Interviewer: The target is SarZ, a bacterial helix-turn-helix transcriptional regulator: MDQDYKTYMKLENQLCFKLYAASRMVTSTYTQFLKPLGLTYTQYIVFLVLWEKDGITVGQLCEKLYLDNGTITPIIKKMQSQGYLERVRSSNDDRIVIIYLTDEGKKLQEKVKDIPKLMNGCLELSDEKKVQLYDLLQDFLNSNDSKKNRRQL

The starting binder is a nanobody: QVQLVESGGGVVQPGRSLRLSCAASGFVSSILWMGWYRQAPGKQRELVARIRTASGRTNYADSVKGRFTISRDNSKNTMYLQMNSLKPEDTAVYYCAARLLEFWPLEPIHWGQGTQVTVSS

Folding the sequences together gives this model.
């Protein structure tokens, strides 16, 4: 229906744009707290994975973050040059790279420990709406991830 | 801060049924999911069933699929576990559990005090 496309192509009618804008607002808010420490949001989420458990492969990191190798590799190289992690090739397969935090990378967690609470003061959404959003986003990610595990949260 | 109070445990014969209840109070608006875990003597605590508060979507351990049903009364913040065709292997302390999204990150799991279920002839 040719006339209908002009209606649903209006920006206000674009669900995809609302996701994009919300993501930008969230990452911009994190940047306020991370920039004084010389960190980007993308480095922060890499740290979140590694603070839980380091000694994981680059492939496992990509899987957890919904990012590809081409995106992750420059980030990891930057973090290594900053002294926060080391990249180690597997002795069994030199195509496999394993990521370990340095002591400086581990210590950094303490400097950012308050960010989760600070985000609560900057982003406004009721508790009920946050729960609904989390559940919907988890379903969206699970349905659109052809090779990722299905986390029970 | 959420409080979880279990009820409905007891001693039953194999093949019979039992219904567990868990009432939640406190910061219930931030509960992401509620569930039942169980722990037999000398074993690790294991997931039995879980229900997400917003969607109502459920997840079950393989050992209880088809026999146990988890449900929730949205208006009363009460979760139920209907346990049919009980086996001696279901004997355990059953714990109500909840995971909260009170701030932007998930909170640690909150636990009830537990209720004993014993299946014996």
């Amino acid at each position: 229906m040719d006339q209908d496309y002009k209606t649903y192509m209006k920006l206000e009618n674009q669900l995809c744009f609302k996701l994009y804008a919300a993501s930008r607002m969230v990452t911009s808010t994190y940047t306020q707290f991370l920039k004084p420490l010389g960190l980007t949001y993308t480095q922060y989420i890499v740290f979140l994975v590694l603070w839980e458990k380091d000694g994981i492969t680059v492939g496992q990191l990509c899987e957890k973050l919904y990012l590809d190798n081409g995106t992750i590799t420059p980030i990891i190289k930057k973090m290594q040059s900053q002294g926060y992690l080391e990249r180690v090739r597997s002795s069994n397969d030199d195509r496999i790279v394993i990521i370990y935090l340095t002591d400086e990378g581990k210590k950094l967690q303490e400097k950012v420990k308050d960010i989760p609470k600070l985000m609560n003061g900057c982003l406004e959404l009721s508790d009920e709406k946050k729960v609904q959003l989390y559940d919907l986003l988890q379903d969206f990610l699970n349905s659109n991830d052809s090779k990722k595990n299905r986390r029970q949260l | 801060q959420v409080q979880l109070v279990e009820s409905g445990g007891g001693v039953v014969q194999p093949g019979r049924s039992l219904r567990l209840s868990c009432a939640a109070s406190g910061f219930v608006s931030s509960i992401l999911w509620m569930g039942w875990y169980r722990q037999a003597p000398g074993k690790q605590r294991e997931l039995v069933a879980r229900i997400r508060t917003a969607s109502g979507r459920t997840n079950y351990a393989d050992s209880v699929k088809g026999r146990f049903t988890i449900s929730r009364d949205n208006s009363k913040n009460t979760m139920y576990l209907q346990m049919n065709s009980l086996k001696p292997e279901d004997t355990a302390v059953y714990y109500c559990a909840a995971r909260l999204l009170e701030f932007w990150p998930l909170e640690p799991i909150h636990w009830g005090q537990g209720t004993q279920v014993t299946v014996s002839s």

Where does it sit?

Designer: On a mostly helical patch of SarZ from P116 to D139. The binder's CDR3 loop covers the hydrophobic M119, L123, V131 and Y134, while CDR2 faces the acidic D135 and D139. Numbering is sequential along each chain, not an antibody scheme. Every structure and outcome here is computed, with no experiment to confirm it.

Interviewer: The first candidate carries I31A, W33Y and T53L. I31 and T53 graze the target's V131, and W33 has no steady contact. How does it fare?

Designer: It is inferior to the start by the score. No reliable pose emerges, so contacts cannot explain why.

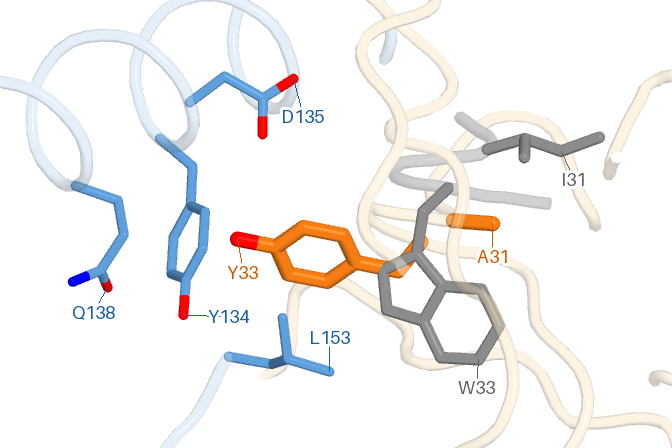
W33Y and I31A near target Y134, D135 and Q138, with old side chains gray, new ones orange and target residues blue. These views use one predicted model apiece and draw its polar contacts as dashes; the text counts only contacts that most of the models share.

Interviewer: What about A54H, W104I and L106W? A54 rests on the target's Q132 and D135, W104 on M119, N120, L123 and K130, and L106 on Y134.

Designer: This candidate is also inferior, and its placement is uncertain. Losing the broad tryptophan ring may matter, but so may the added bulk elsewhere.

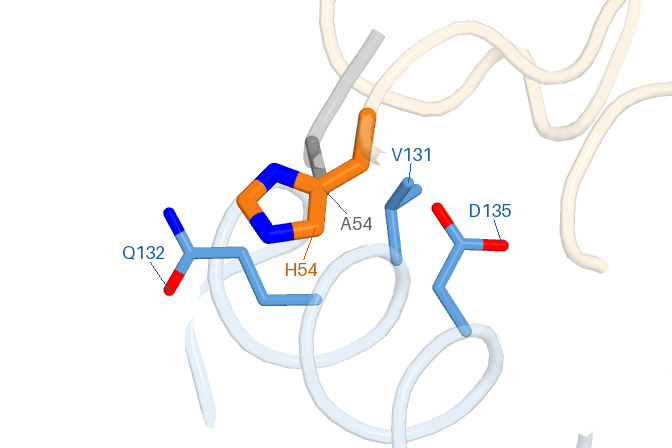
A54H beside target V131, Q132 and D135.

Interviewer: And S29T with F103G? S29 brushes the target's D127, E128 and V131, and F103 lies against N120.

Designer: By the score it is far superior, and it becomes the running best. T29 still only brushes the target. G103 makes a backbone hydrogen bond to SarZ's K130, and W104 makes one to N120. The target's K117 gains packing from P105 and a salt bridge from E107. Flexible glycine probably lets CDR3 settle closer, though neither change is tested alone.

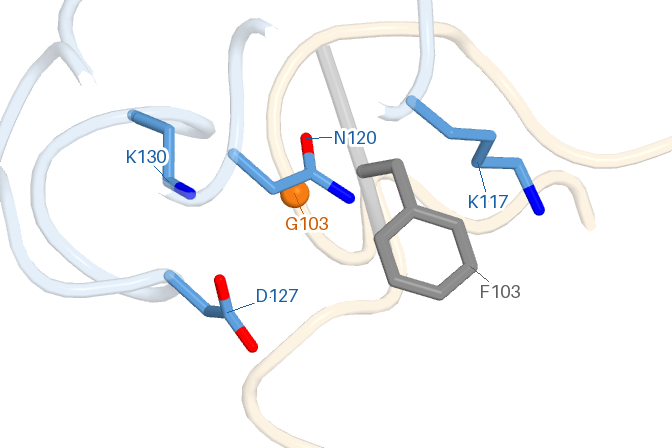
F103G among target K117, N120, D127 and K130.

Interviewer: Next come S30L and T53N. S30 sits against the target's D127, and T53 grazes V131.

Designer: The pair is far inferior, with no dependable pose. Leucine may be a poor neighbor for a charged aspartate, but T53N could also be responsible.

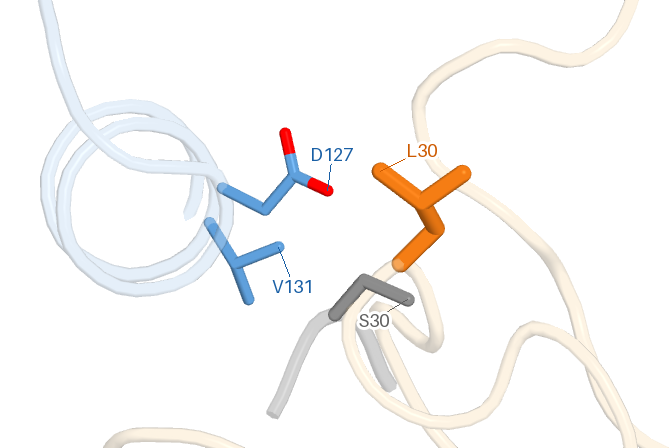
S30L near target D127 and V131.

Interviewer: What of I31L, L101R, P105S and L106K? On the target, I31 grazes V131, L101 covers K130, V131 and Y134, P105 meets P116 and K117, and L106 meets Y134.

Designer: That is far inferior by the score, and the binder cannot be placed reliably. Putting charges where leucines cover a largely hydrophobic surface is a plausible cause.

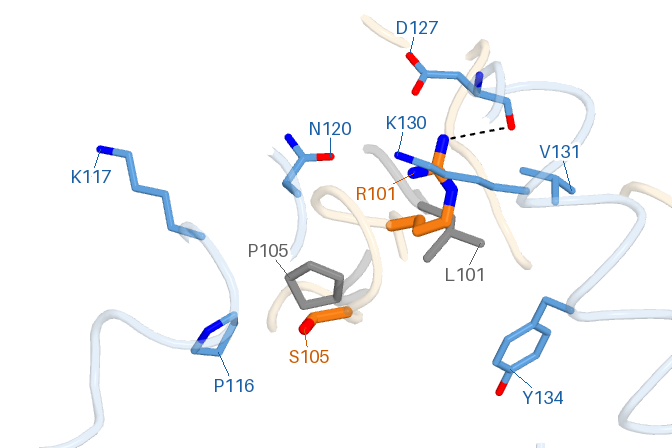
L101R and P105S with target P116, K117, K130, V131 and Y134.

Interviewer: Then R57M and G103L? R57 just reaches the target's D139, and the G103 backbone bonds to K130.

Designer: Far inferior again, without a trustworthy pose. Leucine may undo the loop shape that glycine allows, and methionine removes a positive charge near an acid.

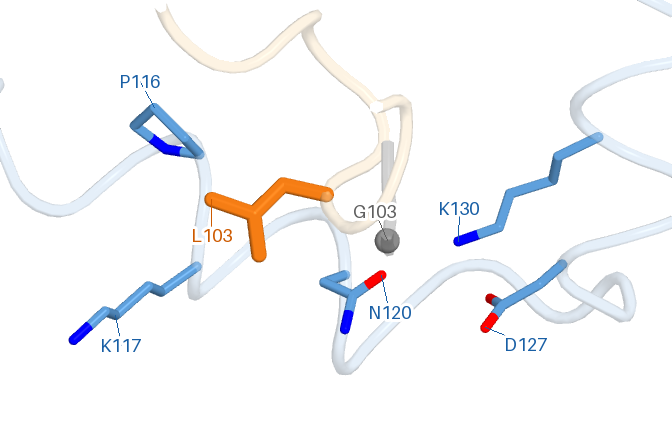
G103L near target K117, N120 and K130.

Interviewer: Consider S30V and W104Y. S30 leans on the target's D127. W104 nestles against M119, L123, L125 and K130, with hydrogen bonds to N120 and L123.

Designer: The score makes this far inferior, and the pose is unresolved. Tyrosine is aromatic but may not fill the space tryptophan does. Valine's share is unknown.

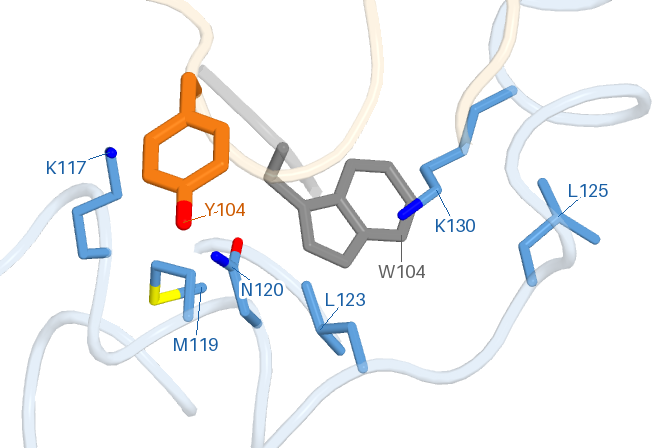
W104Y, laid onto the earlier design's pose, with target M119, N120, L123, L125 and K130.

Interviewer: How about T29A, R57K and E102H? All the old contacts are faint: T29 with the target's D127, E128 and V131, R57 with D139, and E102 with D127.

Designer: This candidate is superior, and all three changes carry forward. H102 packs against and hydrogen bonds to SarZ's D127, and its backbone bonds to K130. The binder's S30 also bonds to D127, while E107 loses its salt bridge. A29 and K57 remain peripheral. Removing a negative charge beside D127 probably helps.

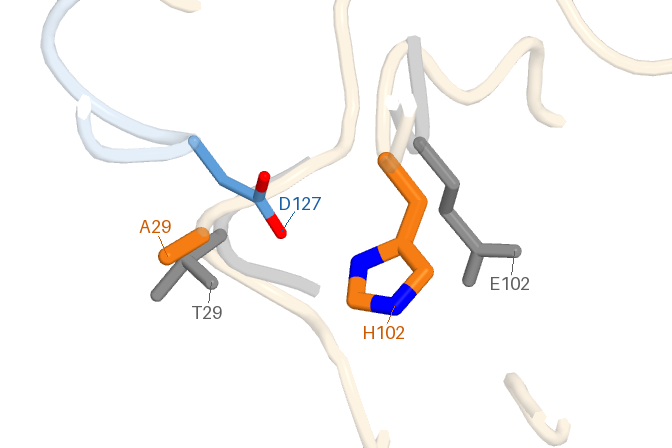
E102H and T29A with target D127.

Interviewer: Now S30R, A54R and P105Y. S30 bonds to the target's D127, A54 rests on Q132 and D135, and P105 on P116.

Designer: It is about level by the score, so the running best stays. R30 and R54 form salt bridges with SarZ's D127 and E128 respectively, and Y105 still meets P116. But H102 loses its hold on D127, and S55 its backbone bond to D135, so gains and losses may cancel.

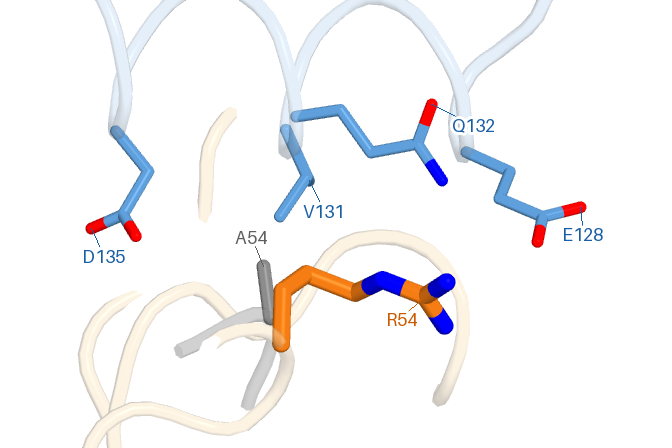
A54R with target E128, V131, Q132 and D135.

Interviewer: What happens with I31V, R52Y, G103Y and P105V? I31 grazes the target's V131, R52 forms salt bridges with D135 and D139, G103 bonds to K130, and P105 meets P116.

Designer: The result is far inferior. Y52 only skims SarZ's D135 and L153, and the binder's S30 and S55 lose hydrogen bonds, although W33 gains contact with L153. Y103 keeps the K130 bond, and both valines keep the old contacts. The lost salt bridges are a likely cost.

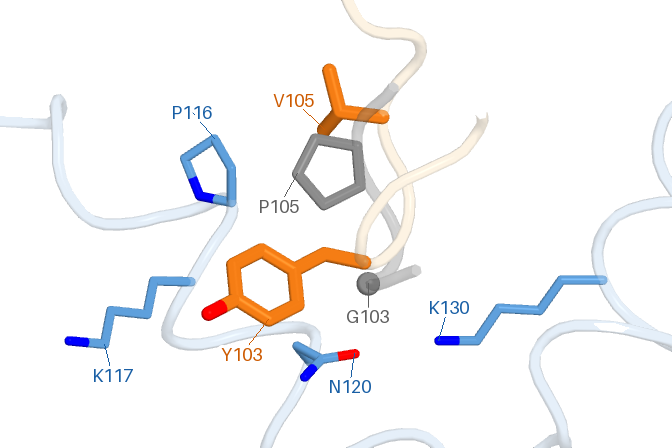
G103Y and P105V near target P116, K117, N120 and K130.

Interviewer: And A29S, R99K, H102L and G103F? A29 brushes the target, R99 has no steady contact, H102 bonds to SarZ's D127 and K130, and G103 to K130.

Designer: By the score, far inferior. L102 makes only glancing contacts. F103 lies against the target's N120, but the backbone bonds from position 103 to K130 and W104 to N120 disappear. That fits the idea that this loop favors glycine.

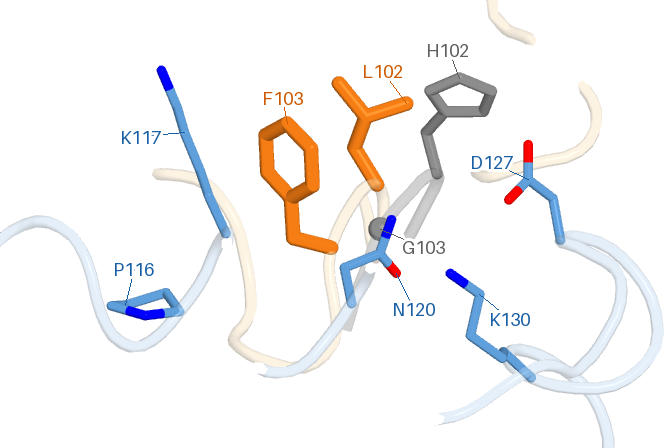
H102L and G103F with target N120, D127 and K130.

Interviewer: Suppose the changes are A29S, S30R, H102F and G103F. A29 is peripheral, S30 and H102 bond to the target's D127, and H102 and G103 to K130.

Designer: That too is far inferior. R30 gains a salt bridge to SarZ's D127, and F102 has no steady contact. F103 touches N120, L123 and K130, yet its backbone bond is gone, as are W104's bonds to N120 and L123. Extra packing apparently cannot replace them.

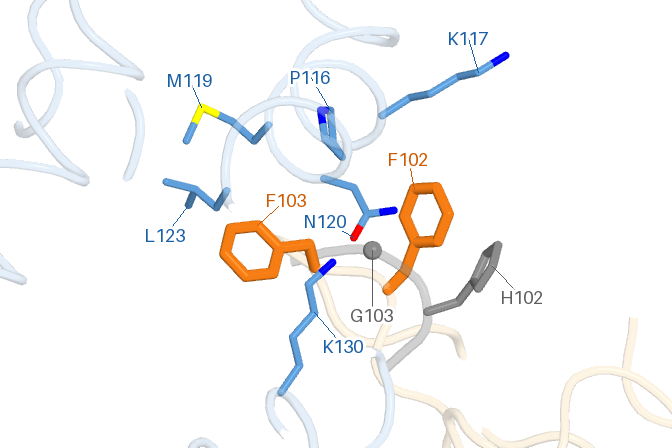
G103F and H102F, with the old binder laid onto the new pose, near target N120, L123 and K130.

Interviewer: Take H102L, P105V, L106V and P108L. H102 bonds to the target's D127 and K130, P105 meets P116, L106 meets Y134, and P108 has no steady contact.

Designer: Superior by the score, this becomes the running best. The valines keep those partners, while L102 and L108 make no steady contact. The binder's L32 gains packing on SarZ's V131 and R52 a bond to the D135 backbone, though S30 and S55 lose some contact. The contacts do not clearly explain the gain. Still, leucine is tolerated at 102 here, which points suspicion at G103F in the earlier candidate containing both.

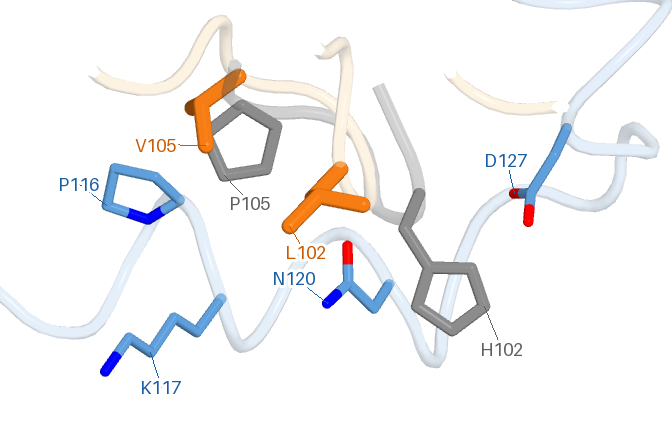
P105V and H102L near target P116, K117, N120 and D127.

Interviewer: What about I31G and S55R? I31 grazes the target's V131, and S55 hydrogen bonds to D135.

Designer: It comes out inferior. R55 forms salt bridges with SarZ's D135 and D139, but R52 loses its bond to the D135 backbone and S30 its bond to D127. The arginines may compete, or glycine may loosen CDR1.

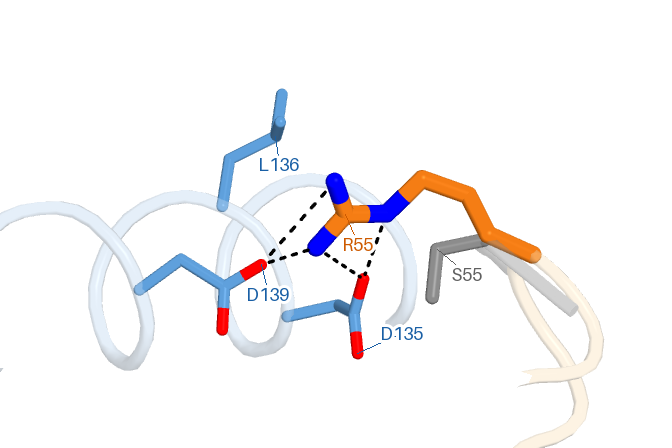
S55R beside target D135, L136 and D139.

Interviewer: And L32Y with W104A? L32 covers the target's V131 and Y134. W104 bonds to the M119 backbone and lies against M119, L123, L125 and K130.

Designer: This pair is far inferior. Y32 sits on SarZ's Y134 and D135. A104 touches M119 and bonds to N120 through its backbone, but no longer reaches L123, L125 or K130, and G103 loses its K130 bond. The missing ring probably leaves CDR3 poorly anchored.

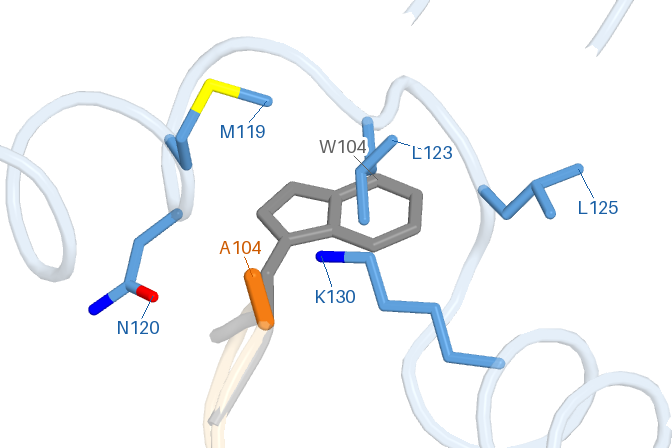
W104A with target M119, N120, L123, L125 and K130.

Interviewer: How do A29I, R52N, K57Q and L101Y fare? A29 is peripheral, R52 pairs with the target's D135 and D139, K57 with D139, and L101 covers K130, V131 and Y134.

Designer: Together they are far inferior, and no clear pose results. Neutral amides cannot form salt bridges, a likely cost, though the bulkier I29 or Y101 may contribute.

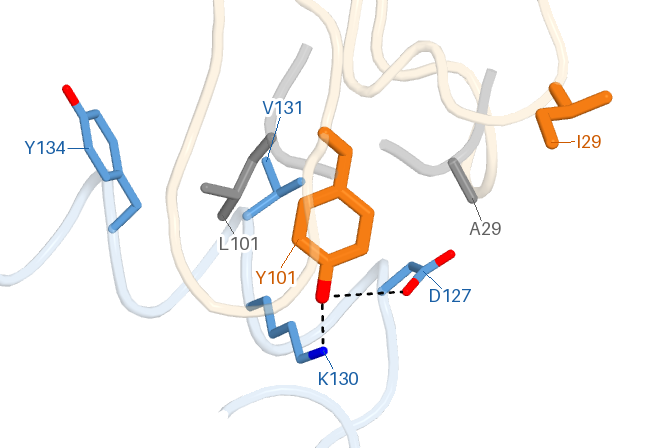
L101Y and A29I near target D127, K130, V131 and Y134.

Interviewer: What of G103A and W104S? G103 bonds to the target's K130, and W104 lies against M119, L123, L125 and K130.

Designer: The candidate is inferior by the score. Both new residues contact SarZ's N120 instead, with S104 hydrogen bonding to it. Those contacts seem not to repay the lost hydrophobic packing and K130 bond.

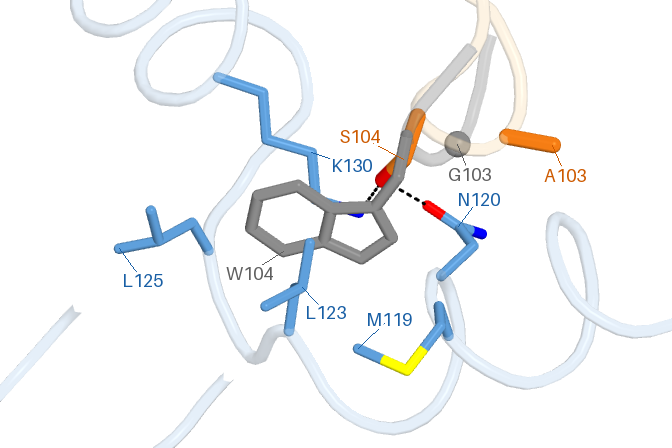
W104S and G103A with target M119, N120, L123, L125 and K130.

Interviewer: Which design is best overall?

Designer: The one carrying S29A, R57K, E102L, F103G, P105V, L106V and P108L relative to the start. It is far superior to the start by the score, with a confidently predicted interface: QVQLVESGGGVVQPGRSLRLSCAASGFVASILWMGWYRQAPGKQRELVARIRTASGKTNYADSVKGRFTISRDNSKNTMYLQMNSLKPEDTAVYYCAARLLLGWVVELIHWGQGTQVTVSS

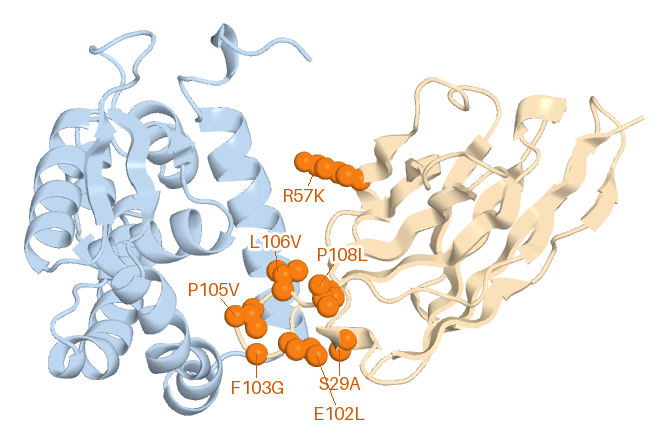
The final complex, with the target pale blue, the binder pale orange and side chains that differ from the start as orange spheres.

Interviewer: So what does this target want from a binder?

Designer: The predictions favor glycine at binder position 103, its backbone bonded to SarZ's K130, and tryptophan at 104, spread over M119, L123, L125 and K130. They favor aliphatic side chains at 32, 101 and 106 around the target's V131 and Y134, and a compact one at 105 against P116. For the target's acids, they favor R52 and a positive residue at 57 facing D135 and D139, with serines at 30 and 55 bonding to D127 and D135.

Because changes come in groups, each preference is an inference. Still, the predictions argue against enlarging 103, shrinking 104, putting charges on the hydrophobic patch or neutralizing R52. Extra arginines bring no evident benefit when their salt bridges come at the expense of existing hydrogen bonds.